Student: The target is a YCII-related domain-containing protein from Micrococcaceae.

Target sequence: MELRRISDWTTLVGARIELRQQGRPVCSGHVDAVTDDGAILWLVAPADKRRIYEKAEFYEAWAQEEQTGFHYRASLSPLNDH

Starting nanobody sequence: EVQLVESGGGVVQPGGSLRLSCAASGFTFSISSMYWYRQAAGIERELIASINRYGTSWYVDSVKGRFTISRDNSENTMYLQMNSLRAEDTGLYYCAAVNRDRRTGGNSLYWGQGTLVTVSS

This is the structural model for those sequences.
């Protein structure tokens, strides 16, 4: 299965993601919360405490497309935005 | 204890300028990203600018070219220079920070109380 970079973090609450920084995988876990502007997220992983990650620090979220907002939002919204 | 204290708000006419300050204490400022938000009456808070530890900044489109975020790590202070102010810039301006210092509760988001900016003729 292939991961894709997800630029709109607001679609990720509840999803399992891999965080990358400068192209390198850093950690993986489930997104607990995202700020309304999508700039900051909280990640929970079994081995780590709940941690904050910020776009301003060059983190990227990678997920399978079915776990993001694209598939879910298409099911719930007549306006397809991608 | 982590504290963020905004200052520099006031009443200005359209086209005027203001400089906001955010004085930070209780965490390691130099490794933290800093954020400016604003909130107009009846509207959700909006992120308008950010600056990371390396000085790299981001702006929402509505303020690009008019607002400049900066930081002074020796003074633990972040600034927002606001030029060419418009009536739509009226609101309560908050600074925010992600605390990265493990000794003082790292990985937490903190907010100031805000400083009011009113742009009216």
């Amino acid at each position: 299965m292939e991961l894709r970079r997800i630029s709109d973090w607001t679609t990720l609450v509840g999803a399992r993601i891999e965080l990358r920084q400068q192209g390198r995988p850093v950690c993986s876990g489930h997104v607990d919360a995202v700020t309304d502007d999508g700039a900051i997220l909280w990640l929970v992983a079994p081995a780590d405490k709940r941690r904050i990650y910020e776009k301003a620090e060059f983190y990227e979220a990678w997920a399978q497309e079915e776990q993001t907002g694209f598939h879910y939002r298409a099911s719930l919204s007549p306006l397809n935005d991608h | 204890e982590v504290q963020l204290v905004e200052s520099g708000g006031g009443v200005v006419q359209p086209g005027g300028s203001l400089r906001l300050s955010c004085a930070a204490s209780g965490f390691t400022f130099s490794i933290s990203s800093m954020y400016w938000y604003r909130q107009a009456a009846g509207i959700e808070r909006e992120l308008i600018a950010s600056i990371n530890r390396y000085g790299t900044s981001w702006y929402v489109d509505s303020v690009k070219g008019r607002f400049t975020i900066s930081r002074d790590n020796s003074e633990n202070t972040m600034y927002l220079q606001m030029n060419s102010l418009r009536a739509e810039d009226t609101g309560l301006y908050y600074c925010a920070a992600v605390n990265r210092d493990r000794r003082t509760g790292g990985n937490s988001l903190y907010w100031g109380q805000g400083t009011l900016v009113t742009v009216s003729s």

Tutor: All the structures and binding outcomes here are computed predictions rather than measurements.

Student: Numbering each chain sequentially, does V98H in the binder's CDR3 represent an improvement in binding?

Tutor: No, a large predicted regression. Val98 rests against the target's Ile52 and Glu54, whereas the histidine variant cannot be placed reliably on the target. A larger, polar ring probably fits poorly where a compact hydrophobic side chain sits. Val98 stays.

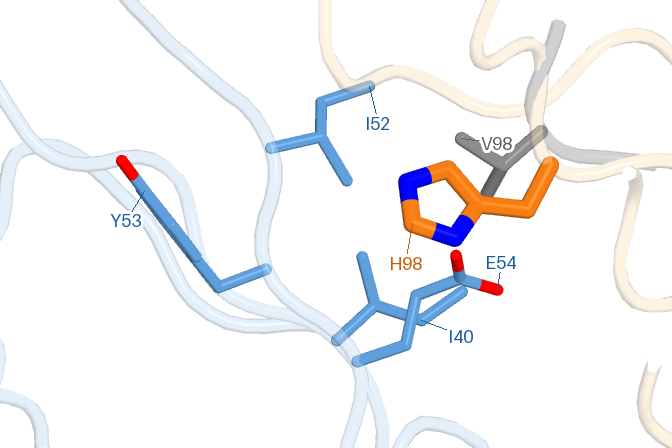
V98H overlaid on the earlier pose near target Ile52 and Glu54, with the old side chain gray, the new one orange and target residues blue. Only one of the repeated predictions is pictured each time, with dashes for its possible hydrogen bonds; the text follows the consensus of the predictions, so the two can differ.

Student: Is the nanobody a worse binder after R100K, R102S and R103S together in CDR3?

Tutor: No, it is predicted to bind better, and this becomes the best design so far. Lys100 keeps Arg100's salt bridge to target Glu54 but loses the hydrogen bond to the backbone of target Ile52. Ser102 removes a positive charge that lay close to target Arg51, and position 103 has no stable contact before or after. Relief of charge repulsion is a plausible explanation, though no single replacement can take the credit.

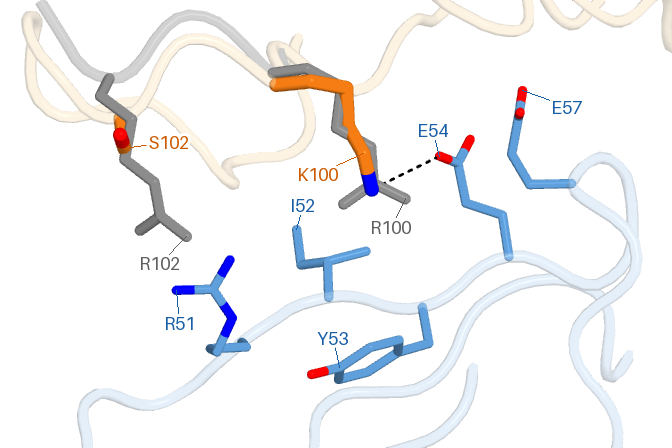
R100K and R102S with target Arg51, Ile52 and Glu54.

Student: Is binding enhanced by R53I in CDR2?

Tutor: No, predicted binding is greatly diminished. The binder's Arg53 forms a salt bridge with target Glu57, and with isoleucine no dependable complex emerges. A short hydrocarbon side chain cannot pair with a carboxylate, which suggests that this charge pair is an important anchor. Arg53 is kept.

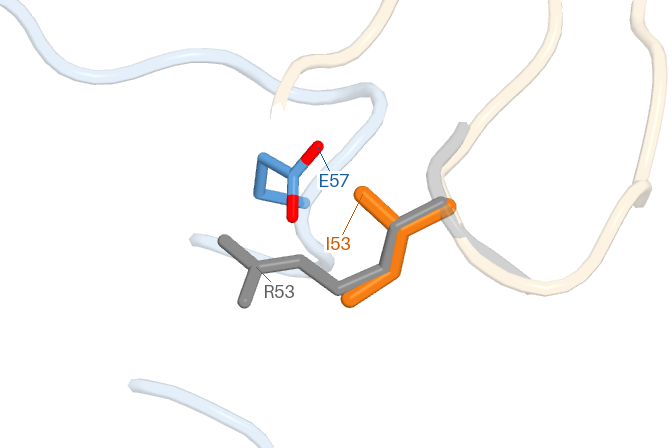
R53I overlaid on the earlier pose beside target Glu57.

Student: With S50D in CDR2, would the binder hold the target more firmly?

Tutor: No, it is expected to hold about as firmly as before. Serine and aspartate both merely graze target Ala56, so the added charge seems to have little to act on. Ser50 remains.

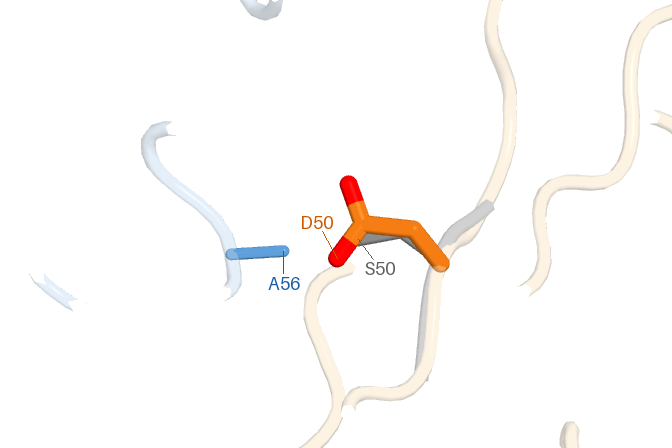
S50D beside target Ala56.

Student: Compare V98Y in CDR3 with the best design so far: which binds more tightly?

Tutor: The best design so far, by a wide predicted margin. Valine's fit against target Ile52 and Glu54 gives way to an uncertain binding arrangement. Histidine and tyrosine both fare badly here, so the space probably cannot take a ring, and valine stays.

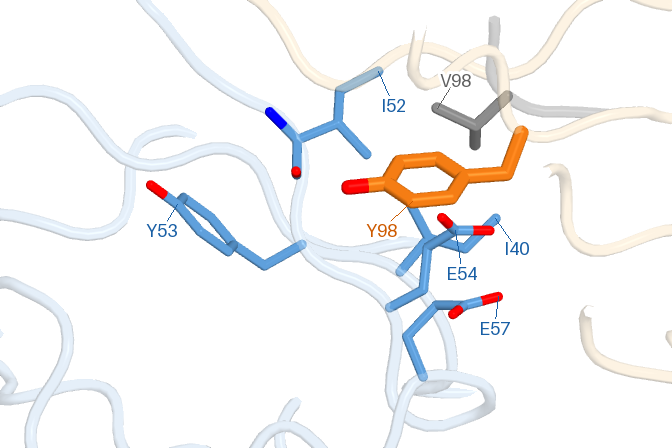
V98Y overlaid on the earlier pose near target Ile40, Ile52 and Glu54.

Student: In short, what is the expected effect of combining Y35W in CDR1, T56M in CDR2 and K100W in CDR3?

Tutor: It is expected to diminish binding greatly, so none is kept. Beforehand, the binder's Tyr35 lies against target Ile40 and Glu54 and hydrogen-bonds to the latter, Thr56 touches target Phe58, and Lys100 pairs with target Glu54. Afterward, the binder has no trustworthy placement. Swapping two polar partners of that glutamate for bulky tryptophans could be responsible, but the three effects cannot be separated.

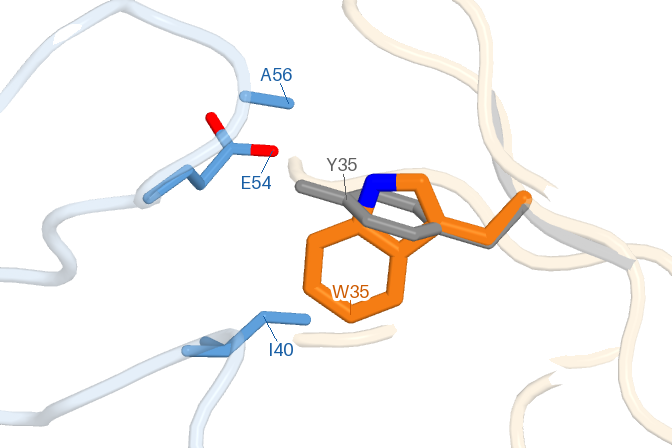
Y35W overlaid on the earlier pose near target Ile40, Glu54 and Ala56.

Student: Does N107I in CDR3 improve binding?

Tutor: No, the prediction is a severe regression. In the best design so far, Asn107 hydrogen-bonds to the target backbone at Arg50 and Ile52 and leans on target Arg51 and Ile52. The isoleucine variant has no well-defined docking position. Its side chain cannot make those hydrogen bonds, which likely explains the loss. Asn107 stays.

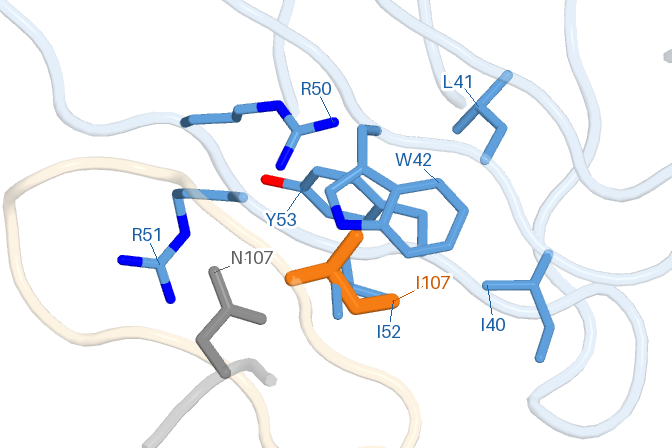
N107I overlaid on the earlier pose near target Arg50, Arg51 and Ile52.

Student: Does T104G in CDR3 make a worse binder than the best design so far?

Tutor: No, modelled binding is better, and the replacement is carried forward. Thr104 has no lasting contact, while Gly104 hydrogen-bonds through its backbone to target Tyr59. Its neighbors in the loop gain contacts too: Asp101 forms a salt bridge with target Arg51, the Gly105 backbone bonds to that same arginine, and Gly106 makes a backbone-to-backbone hydrogen bond with target Ile52. Meanwhile, Asn107 gives up its packing against target Arg51 and Ile52. Glycine allows backbone angles that threonine disfavors, which may let the loop settle along the target's strand.

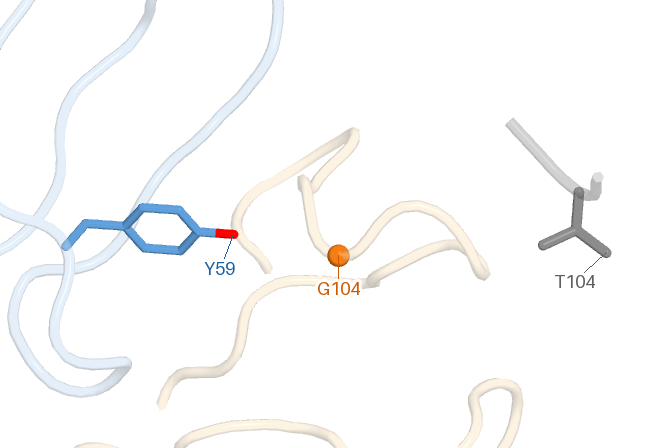
T104G near target Tyr59, with the earlier binder overlaid on the new pose.

Student: Is binding enhanced by G105E, next along the loop?

Tutor: No, it is essentially unaltered in the prediction. Gly105's backbone hydrogen bond to target Arg51 is exchanged for packing and a salt bridge with that residue, while the binder's Gly104 loses its bond to target Tyr59. The gains and losses may simply cancel. Gly105 is retained.

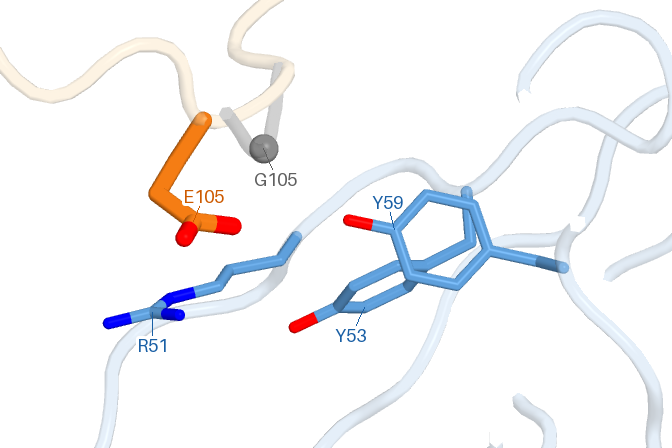
G105E near target Arg51 and Tyr59, with the earlier binder overlaid on the new pose.

Student: Would the binder hold on more firmly with G104Y?

Tutor: No, less firmly, according to the prediction. Tyr104 finds no steady partner, and glycine's backbone bond to target Tyr59 disappears. So do the links from binder Asp101 to target Arg51 and from binder Gly106 to target Ile52. Both threonine and tyrosine trail glycine here, supporting the idea that this loop shape benefits from having no side chain at 104. Glycine stays.

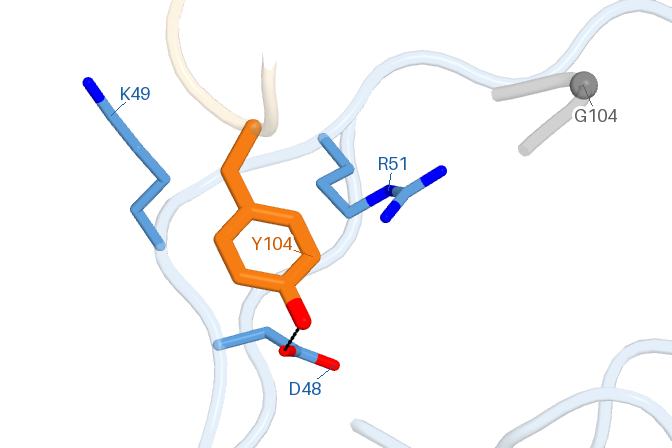
G104Y near target Asp48, Lys49 and Arg51, with the earlier binder overlaid on the new pose.

Student: Which binds more tightly, the CDR3 variant G106D or the best design so far?

Tutor: The best design so far is predicted to, and it stands. Asp106 loses glycine's backbone pairing with target Ile52 and gains no stable contact. The backbone bonds from binder Gly104 to target Tyr59 and from binder Gly105 to target Arg51 also go, suggesting that aspartate disturbs the whole glycine stretch.

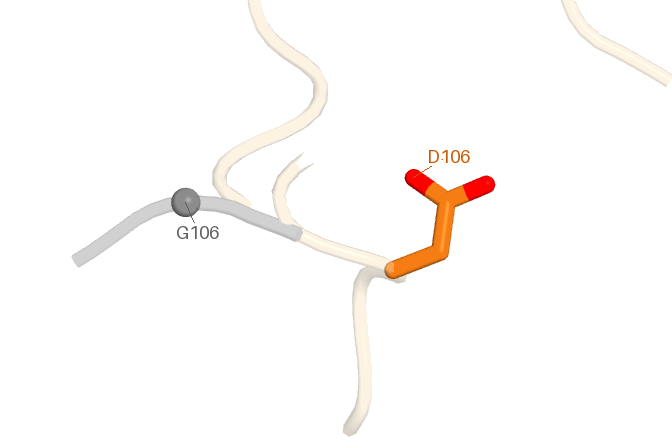
G106D, with the earlier binder overlaid on the new pose.

Student: What effect should I expect from N52M in CDR2?

Tutor: It is expected to weaken binding sharply. Asn52 sits against target Ala56 and hydrogen-bonds to its backbone. Methionine touches target Ala56 and Glu57 but lacks that bond. The binder's Tyr54 and Thr56 both come away from target Phe58, and its Ser33 trades a hydrogen bond with target Glu57 for one with Glu54. The longer side chain apparently displaces its neighbors, so Asn52 is kept.

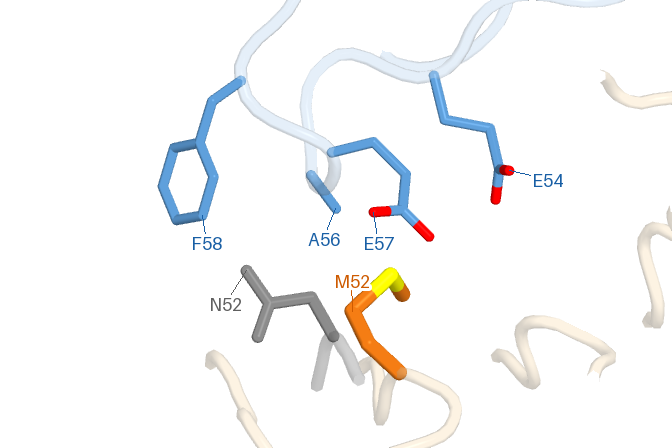
N52M with target Ala56, Glu57 and Phe58.

Student: Is F29Q in CDR1 an improvement?

Tutor: Yes, a predicted improvement, and it becomes the best design so far. Neither phenylalanine nor glutamine touches the target consistently. Elsewhere, binder Ser32 now rests on target Glu57, and binder Asp101 adds a salt bridge to target Lys49. Lys100 loses its bridge to target Glu54, and Gly104 its bond to target Tyr59. An indirect effect on loop positioning is possible, but these contacts do not clearly explain the gain.

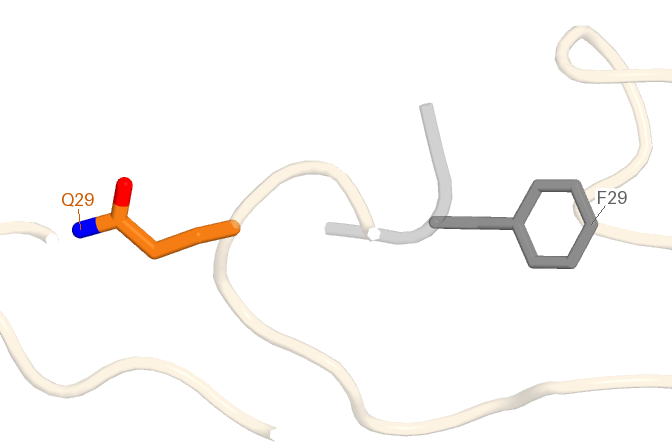
F29Q, with the earlier binder overlaid on the new pose.

Student: Is the binder worse after S33G and Y35F in CDR1, together with D101E in CDR3?

Tutor: Yes, it is computed to bind far worse, and the variant is set aside. Beforehand, Ser33 hydrogen-bonds to target Glu57, Tyr35 engages target Ile40 and Glu54, and Asp101 bridges target Lys49 and Arg51. The variant docks differently: Gly33 only brushes target Ile40, Phe35 lies against target Thr35, and Glu101 has no regular partner. Losing two hydroxyl groups or lengthening the acidic side chain could each matter, but their shares are unknown.

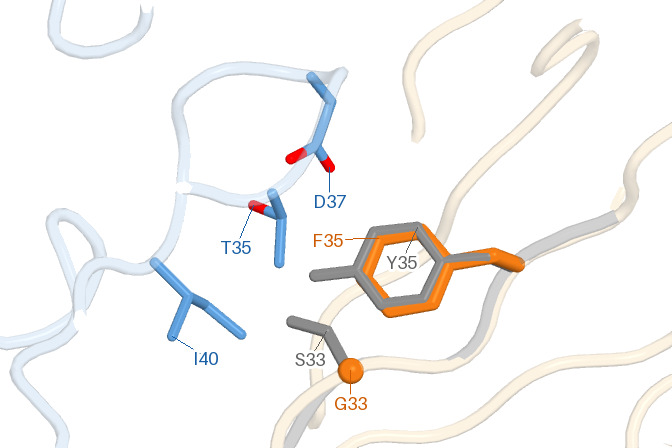
Y35F and S33G near target Thr35, Asp37 and Ile40, with the earlier binder overlaid on the new pose.

Student: Does L109I in CDR3 enhance binding?

Tutor: No, predicted binding falls steeply. Both side chains pack against target Ile40 and Trp42, so the direct contacts do not explain it. Elsewhere, binder Asn52 loses its packing on target Ala56 and Asp101 its bridge to target Arg51, while Ser32 gains a hydrogen bond to target Glu54. Isoleucine branches closer to the backbone and may shift how the binder sits. Leu109 stays.

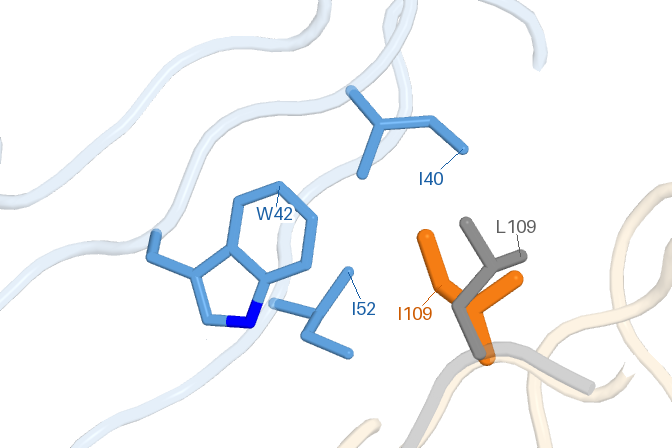
L109I near target Ile40 and Trp42, with the earlier binder overlaid on the new pose.

Student: Would D101W in CDR3 give a firmer hold?

Tutor: No, a much weaker one is predicted. Asp101 pairs with target Lys49 and Arg51, while tryptophan makes no persistent contact. The binder's Ser103 also loses a hydrogen bond to target Arg51. Lys100 regains its bridge to target Glu54, but that apparently cannot replace an acid facing two positive charges. Asp101 is retained.

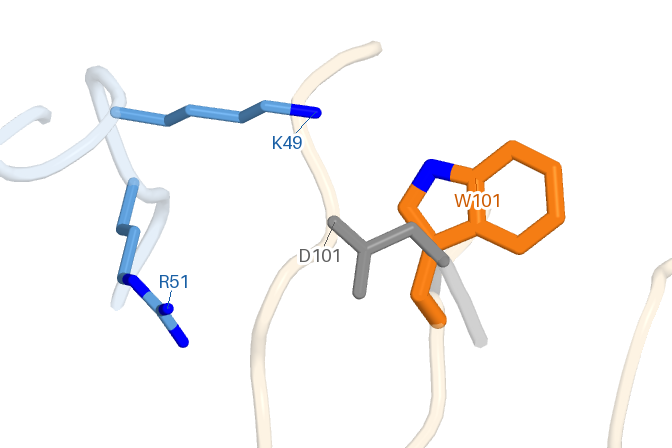
D101W with target Lys49 and Arg51.

Student: Which design ranks highest overall?

Tutor: The one carrying F29Q, R100K, R102S, R103S and T104G. It is predicted to bind far better than the start, with a confidently modelled interface.

Its sequence: EVQLVESGGGVVQPGGSLRLSCAASGFTQSISSMYWYRQAAGIERELIASINRYGTSWYVDSVKGRFTISRDNSENTMYLQMNSLRAEDTGLYYCAAVNKDSSGGGNSLYWGQGTLVTVSS

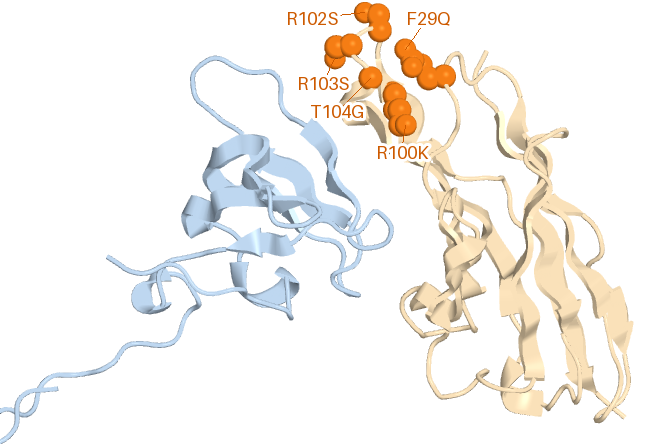
The whole final complex, with the target pale blue, the binder pale orange and side chains that differ from the start as orange spheres.

Student: What does this target want from a binder?

Tutor: The predictions favor charges matched to each patch: an acid at binder position 101 facing target Lys49 and Arg51, and arginine at 53 facing target Glu57. They also favor a less positive CDR3, though that evidence comes from combined replacements.

Against the target's Ile40, Trp42 and Ile52, they prefer precisely shaped aliphatic side chains, the binder's Val98 and Leu109. Asparagines at 52 and 107 offer hydrogen bonds to the target backbone, and glycines at 104 and 106 appear to help CDR3 use its own backbone. Glutamine is preferred to phenylalanine at 29, for unclear reasons.

The modelled interface also includes binder Ser33 and Tyr35 bonding to target Glu57 and Glu54, binder Tyr54 and Thr56 on target Phe58, and framework Tyr37 and Leu47 on target Asp37, although no variant isolates their contributions.

In the binder, the predictions argue against rings at 98, hydrophobic replacements at 52, 53, 101 or 107, giving up glycine at 104 or 106, and even the seemingly mild change to isoleucine at 109.